# Designing a helical minibinder for a DUF2116 family protein

The starting design was an 81-residue minibinder that laid two helices against a largely helical surface of its target, a DUF2116 family Zn-ribbon domain-containing protein from Bacteroidota. All structures and binding effects described here were computed, and none was measured experimentally.

Target sequence: MILKTNDMIHEDCMQCGARLLGRSDKKFCDDGCRNSYHNKRNSNASRVARPVHRNLRLNYTVLSEMIDSGHDQAVLEELTLYGFTEEYHTSSYVNDEGNLVKNVYDVQYRIVKKGRIQFRRISGKRKD

Starting binder: SELARHVNMMMRIIKPLLDDGDDDLGEIIDQLIQNFFKLMQKLFKNNKDAAKLIEKAYEEFKKTGDAKEAFDVLADIFESQ

Computed backbone of the complex, before any changes:
Amino acid sequence: MILKTNDMIHEDCMQCGARLLGRSDKKFCDDGCRNSYHNKRNSNASRVARPVHRNLRLNYTVLSEMIDSGHDQAVLEELTLYGFTEEYHTSSYVNDEGNLVKNVYDVQYRIVKKGRIQFRRISGKRKD
Amino acid sequence: SELARHVNMMMRIIKPLLDDGDDDLGEIIDQLIQNFFKLMQKLFKNNKDAAKLIEKAYEEFKKTGDAKEAFDVLADIFESQ
């Protein structure tokens, strides 16, 4: 026989600790507590992420300006003159040919040979 | 010229960062231009005319307190080529 509890399943508010009433997936008392919790977490995350964000923005700008100038490749050393740092990307994967491909937002790049980099703007979402 | 090509591309990269107006970007613009001049000094060390231009521009850049003034230093190099 399953022992029935009288009531709803509750959790405590993640911000203030008060007992929550309502659906079991509720995490905050109200929008005020939710906003305070996320603002505190976002502030700490922003401090850690700020240098990474700046380098991602710079890499994106460098590659975007090269593409907008009509280039689809360059010597990697030349891009470092403009502040490009290969390690800052938003995603990566290995393609069907076994080559590492990296993305900075909607710009894709890969190192073709030691010292050369190819890049292009991707036009949209992947199709299955 | 090769110097003008690099300076023009640096100006193209810096301009959208300046137009954004984000205070967080000011620090990266300053660091970016510092590194650019240091690398340009190495790249053109055997070209007396370019090396003098780069050194003069870097000294002028170090006197600036504003990223827009730094952009003008780059523009002056580009116009001289």

On binder helix 1, Met9, Met10 and Ile13 gathered around target Tyr82, with Ile13 also reaching target Thr61, Val62 and Glu65. Binder Arg5, Arg12 and Asp20 formed salt bridges to target Glu78, Glu65 and Arg57, respectively. On helix 2, Asp24 and Glu27 paired with target Arg50 and Arg54, while Phe36 and Leu39 rested against target Leu81.

Each round edited the binder and compared the result with the incumbent, the best design up to that point.

## The two binder helices

Round 1 made L32I in helix 2, and predicted affinity decreased. Leu32 had only grazed target Leu58, Tyr82 and Gly83, whereas isoleucine sat more firmly against the last two. Binder Asn35 gained contact with target Leu81 as Leu39 lost it. These exchanges did not clearly explain the result, though isoleucine branches close to the backbone and generally suits a helix less well than leucine. The starting design remained the incumbent.

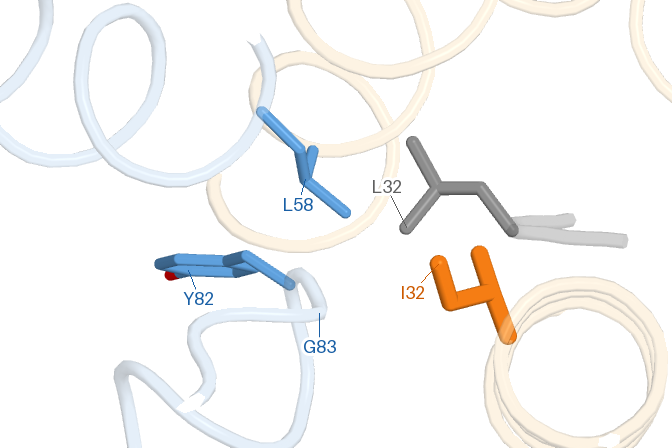
L32I is shown near target Leu58, Tyr82 and Gly83, with the old side chain gray, the new one orange and target residues blue. In every panel, a dashed line is a polar contact in that particular model; the description keeps to bonds found in a majority of the models.

Round 2 combined R12F, D24I and F36L, a set predicted to be harmful, and was dropped. Phe12 could not reproduce arginine's salt bridge to target Glu65 or its hydrogen bond to Ser69. Ile24 exchanged the salt bridge with target Arg50 for a backbone hydrogen bond to Arg54, and Leu36 no longer reached target Leu81. Binder Asp22 gained a salt bridge to target Arg57, but with so many changes no single cause could be assigned.

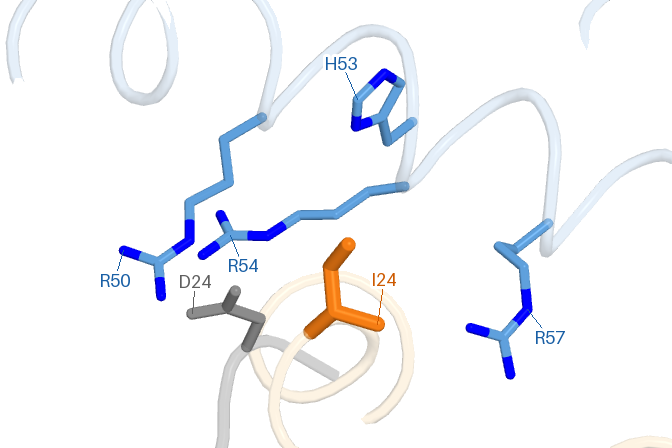
D24I is shown with target Arg50, His53, Arg54 and Arg57.

In round 3, M9A lowered predicted affinity and was discarded. Methionine had stretched from helix 1 across target Glu65, Met66 and Tyr82, while alanine retained only the tyrosine contact. The long side chain probably covered surface that a methyl group could not. Binder Glu2 also came close to the like-charged target Glu78.

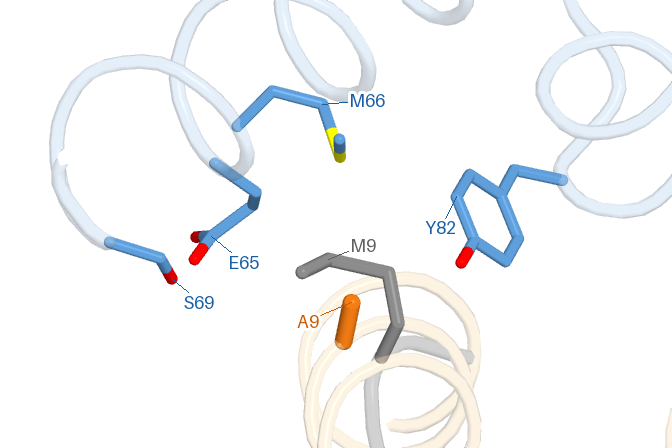
M9A is shown with target Glu65, Met66, Ser69 and Tyr82.

## The surface around target Val62 and Tyr82

Round 4 introduced I13N, and predicted affinity fell sharply. Ile13 had nestled among target Thr61, Val62, Glu65 and Tyr82. The asparagine variant could not be placed reliably on the target, so its contacts were unknown. A plausible reason was the cost of burying a polar amide where hydrocarbon had been. Isoleucine stayed.

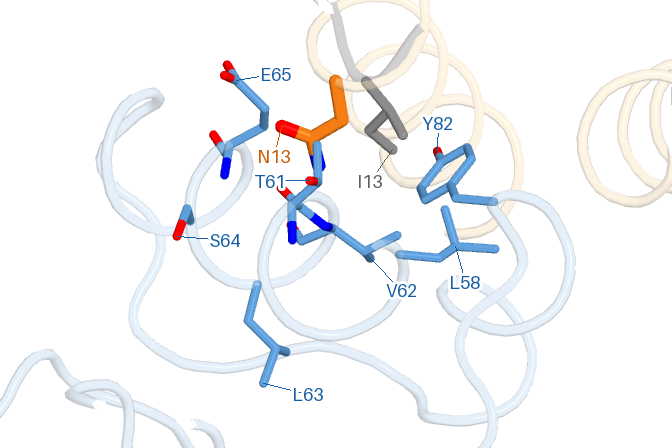
I13N is shown with the variant laid onto the earlier design's pose, near target Leu58, Thr61, Val62, Glu65 and Tyr82.

Round 5 brought together R5K, I13H and L32F, which were predicted to be very harmful and were rejected. No dependable binding arrangement emerged. Lysine preserved the charge that had paired with target Glu78, but histidine put a polar ring at position 13 and phenylalanine added bulk near target Leu58. Position 13 was a reasonable suspect after round 4, although this combination could not establish that.

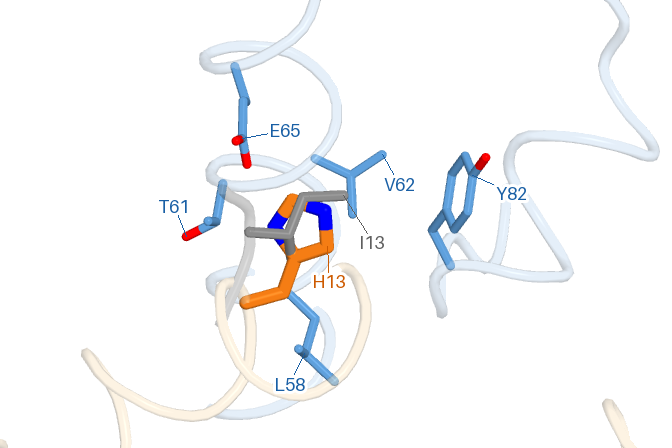
I13H is shown with target Leu58, Thr61, Val62, Glu65 and Tyr82.

With D24M, E27S and L32I in round 6, predicted affinity decreased, and the incumbent stood. Met24 still lay against target Arg50 but had no charge to pair with it, and Ser27 lost the link to target Arg54. Ile32 contacted target Leu58 and Gly83. Because L32I had been unfavorable alone, the lost salt bridges could not be blamed with confidence.

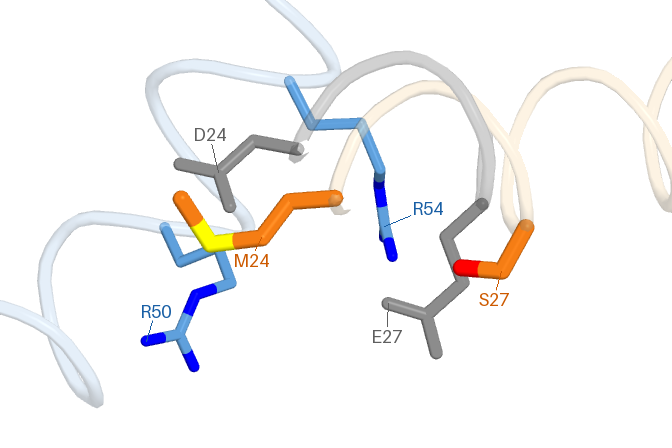
D24M and E27S are shown with target Arg50 and Arg54.

I13Y, the edit in round 7, produced a large decrease in predicted affinity and was set aside. The binder's position on the target became uncertain. Tyrosine offers ample nonpolar surface, but its broad ring and hydroxyl may have been a poor fit for the space that isoleucine occupied between target Val62 and Tyr82.

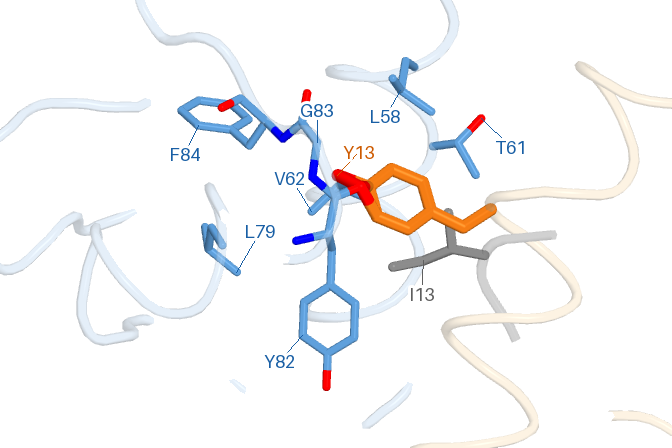
I13Y is shown among target residues including Leu58, Thr61, Val62 and Tyr82.

Round 8 tested I13E, which was predicted to be strongly harmful and was not kept. The modelled complex was too uncertain for contacts to be read. In isoleucine's place, a carboxylate would have to shed water beside target Val62 and approach the negative Glu65, both likely penalties.

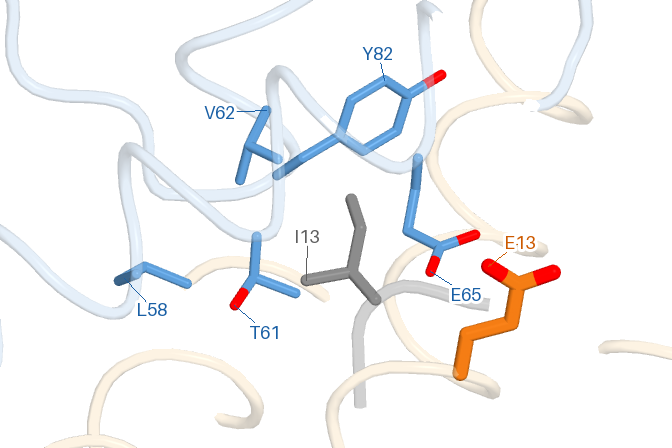
I13E is shown with the variant laid onto the earlier design's pose, near target Leu58, Thr61, Val62, Glu65 and Tyr82.

## The flanking contacts

Round 9 changed helix 1 with M10L, R12H and L17V, and predicted affinity dropped steeply. The original side chains had contacted target Tyr82, Glu65 with Ser69, and Arg57, respectively. Histidine lacks arginine's reach and dependable charge, and the other edits reshaped nonpolar contacts. With no trustworthy placement and no edit isolated, the cause stayed open. None was carried forward.

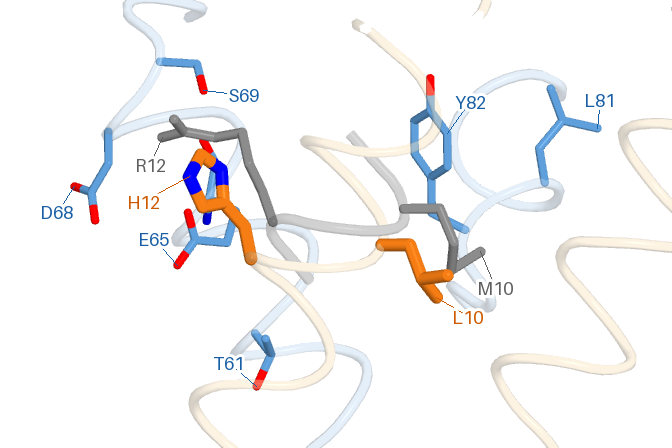
R12H and M10L are shown with the variant laid onto the earlier design's pose, near target Glu65, Ser69, Leu81 and Tyr82.

In round 10, L32M was predicted to be harmless, though it did not displace the incumbent. Methionine settled against target Leu58 in place of leucine's glancing contacts, while binder Leu17 lost touch with target Arg57. Taken with round 1, this suggested that position 32 accepted a flexible nonpolar chain more readily than one branched near the backbone.

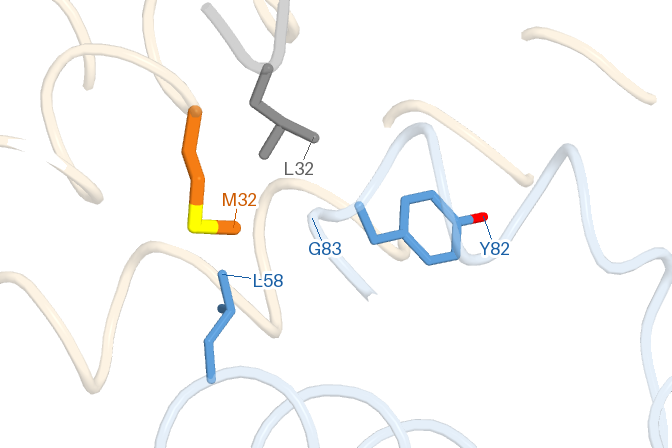
L32M is shown with target Leu58, Tyr82 and Gly83.

Round 11 applied M10F, E27L and F36Y, and the resulting decrease in predicted affinity ruled the set out. Phe10 only brushed target Tyr82, where methionine had fitted closely. Leu27 gave up the salt bridge to target Arg54, while Tyr36 preserved the contact with target Leu81. Either loss might have contributed.

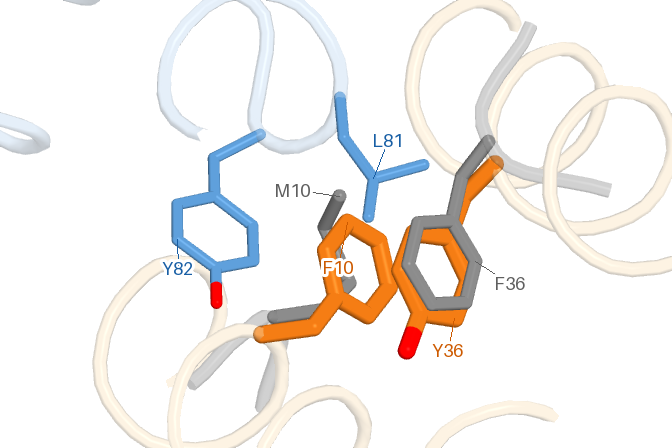
M10F and F36Y are shown with target Leu81 and Tyr82.

The round 12 edits, R12H, D20Y and I28N, were together predicted to be harmful and were abandoned. His12 and Tyr20 kept only faint contact with target Glu65 and Arg57, respectively, and both salt bridges disappeared. Asn28 still met target Arg54 and Leu58, but offered the leucine a polar neighbor. Each change was a possible cost.

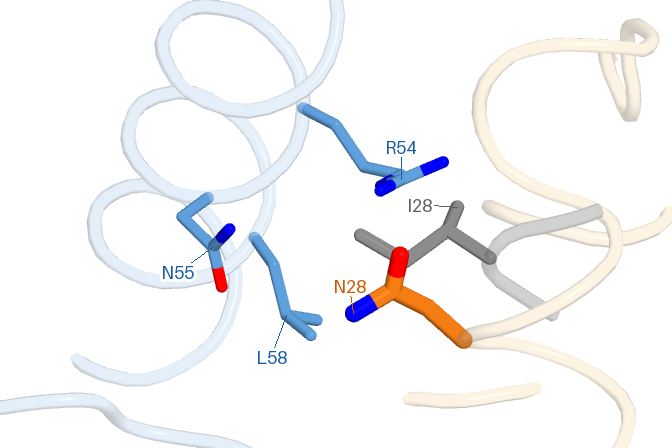
I28N is shown with target Arg54, Asn55 and Leu58.

Round 13 made D24G, F44Y and N47D, leaving predicted affinity about unchanged and the incumbent in place. Gly24 lost the salt bridge to target Arg50 and just skimmed Arg54. Binder positions 44 and 47 had no lasting target contact before or after. Unless those edits compensated, the Arg50 salt bridge was contributing little.

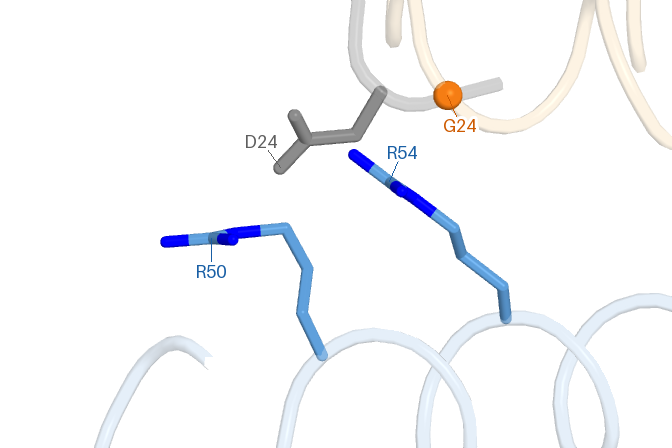
D24G is shown with target Arg50 and Arg54.

## Helix 1 and its neighbors

Round 14 introduced R5F, and predicted affinity increased. Arg5 had formed a salt bridge with target Glu78, whereas phenylalanine lay against target Met66 and Ser69, and the binder moved on the surface. Binder Ile13 gained contact with target Leu58, Leu17 switched from target Arg57 to Arg54, and Asp22 paired with that same Arg54. Binder Arg12 lost its hydrogen bond to target Ser69. Covering the nonpolar methionine with a ring may have been worth more than the ion pair, although the repositioning could also have contributed. This variant became the incumbent.

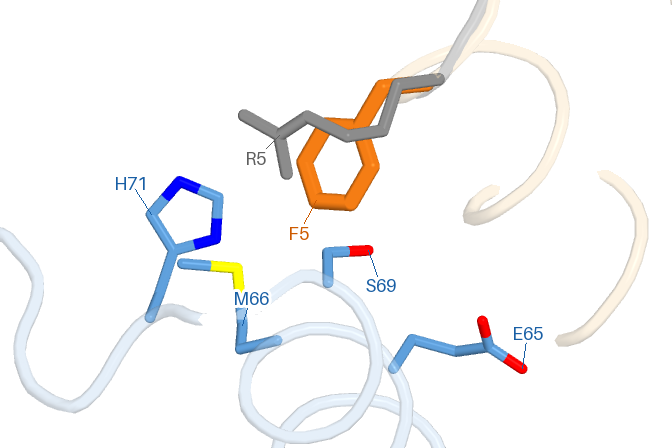
R5F is shown with the old binder laid onto the new pose, near target Glu65, Met66, Ser69 and His71.

Round 15 added I13K to that design, at a large cost in predicted affinity. Ile13 had by then been contacting target Leu58, Val62 and Tyr82, and the lysine variant had no reliable placement. Burying a charge among those side chains was probably unfavorable. The R5F design was retained.

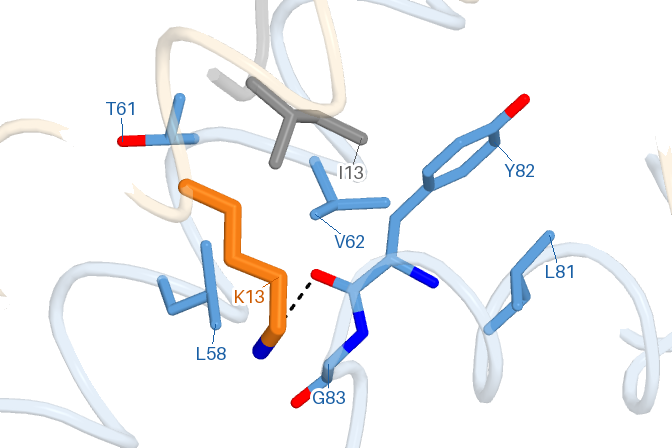
I13K is shown among target residues including Leu58, Val62 and Tyr82.

Round 16 combined H6K, D24G and F36Y, which were predicted to be helpful and gave a new incumbent. His6 had hydrogen-bonded to target Tyr82, while Lys6 lay against target Glu78, a compatible charge, though without a salt bridge. Asp24 had already lost its target contact, and Gly24 lightly touched target Arg54. Tyr36 lacked the contact that Phe36 had been making with target Tyr82.

The binder moved again, restoring the links from its Arg12 to target Ser69 and from its Asp20 to target Arg57, and bringing Leu32 against target Tyr82. Other contacts were lost, including that of Ile13 with target Leu58. No one edit could take the credit.

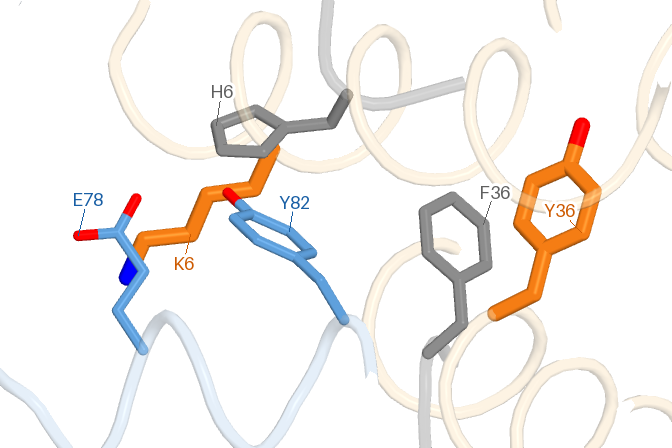
H6K and F36Y are shown with target Glu78 and Tyr82.

## The early turns of helix 2

D23P, in round 17, made no appreciable difference to predicted affinity and was not adopted. Neither aspartate nor proline engaged the target, although binder Lys6 gained contact with target Tyr82. Proline is often tolerated at the start of a helix, which may explain the neutral result.

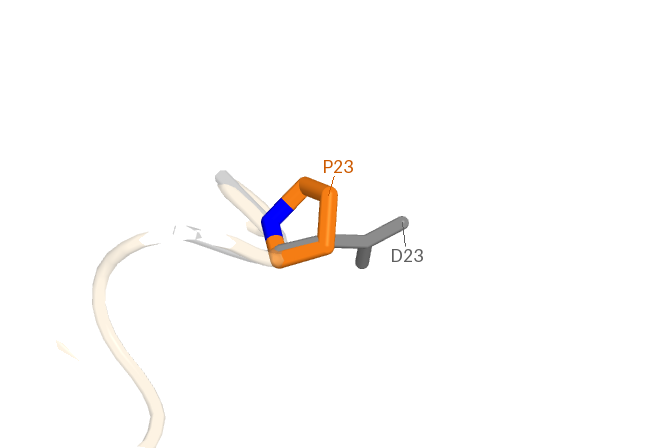
D23P is shown with no target residue close enough to be drawn.

Round 18 made I28F, and predicted affinity decreased greatly, so the incumbent stayed. Isoleucine had only grazed target Arg54 and Leu58, and phenylalanine pressed against both. New salt bridges joined binder Lys6 to target Glu78 and binder Asp22 to target Arg50. However, Arg12 lost its hydrogen bond to target Ser69, and Leu32 left target Tyr82. The ring may have disturbed the overall fit, but the contacts did not account for so large a drop.

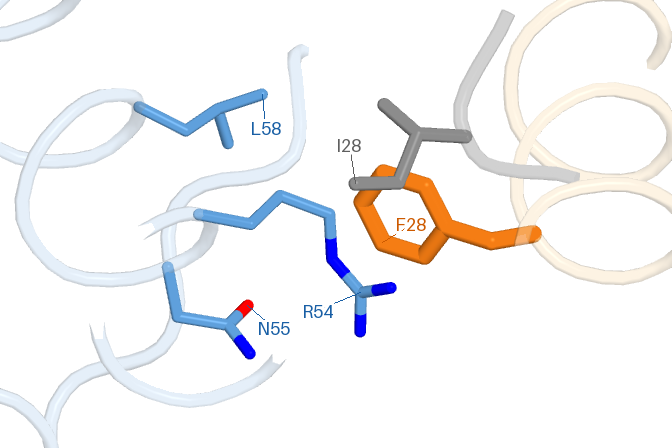
I28F is shown with target Arg54, Asn55 and Leu58.

## The whole interface

The best design came from round 16 and carried R5F, H6K, D24G and F36Y. Its modelled interface was confident, and its predicted affinity was far higher than that of the starting design.

Final binder: SELAFKVNMMMRIIKPLLDDGDDGLGEIIDQLIQNYFKLMQKLFKNNKDAAKLIEKAYEEFKKTGDAKEAFDVLADIFESQ

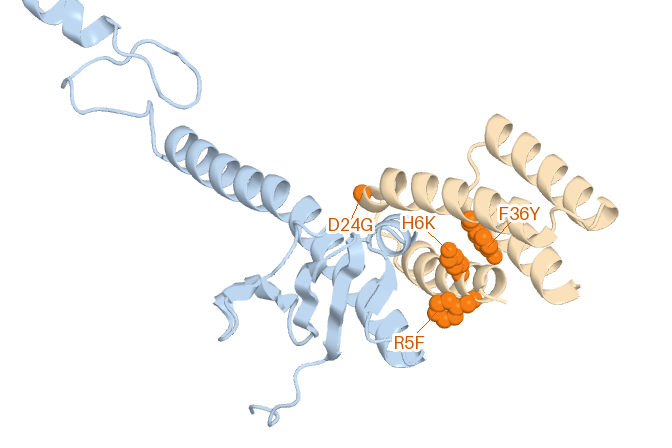
The final complex is shown with the target pale blue, the binder pale orange and side chains that differ from the start as orange spheres.

The predictions favored a nonpolar face on binder helix 1. Phe5 covered target Met66, Ser69 and His71, the long Met9 spanned target Glu65, Met66 and Tyr82, and Met10 met target Leu81 and Tyr82. Position 13 needed a compact aliphatic side chain beside target Val62, since every polar, charged or aromatic replacement tried there fared much worse than isoleucine. On helix 2, leucine or methionine suited position 32, while Asn35 and Leu39 contacted target Leu81.

Around this core, the favored design paired Arg12 with target Glu65, Asp20 with target Arg57 and Asp22 with target Arg54, and placed Lys6 by target Glu78, though the separate value of these contacts was not established. The predictions argued against replacing Ile13, trimming position 9 to alanine, putting isoleucine at 32 or enlarging position 28 to phenylalanine, even where an edit added contacts.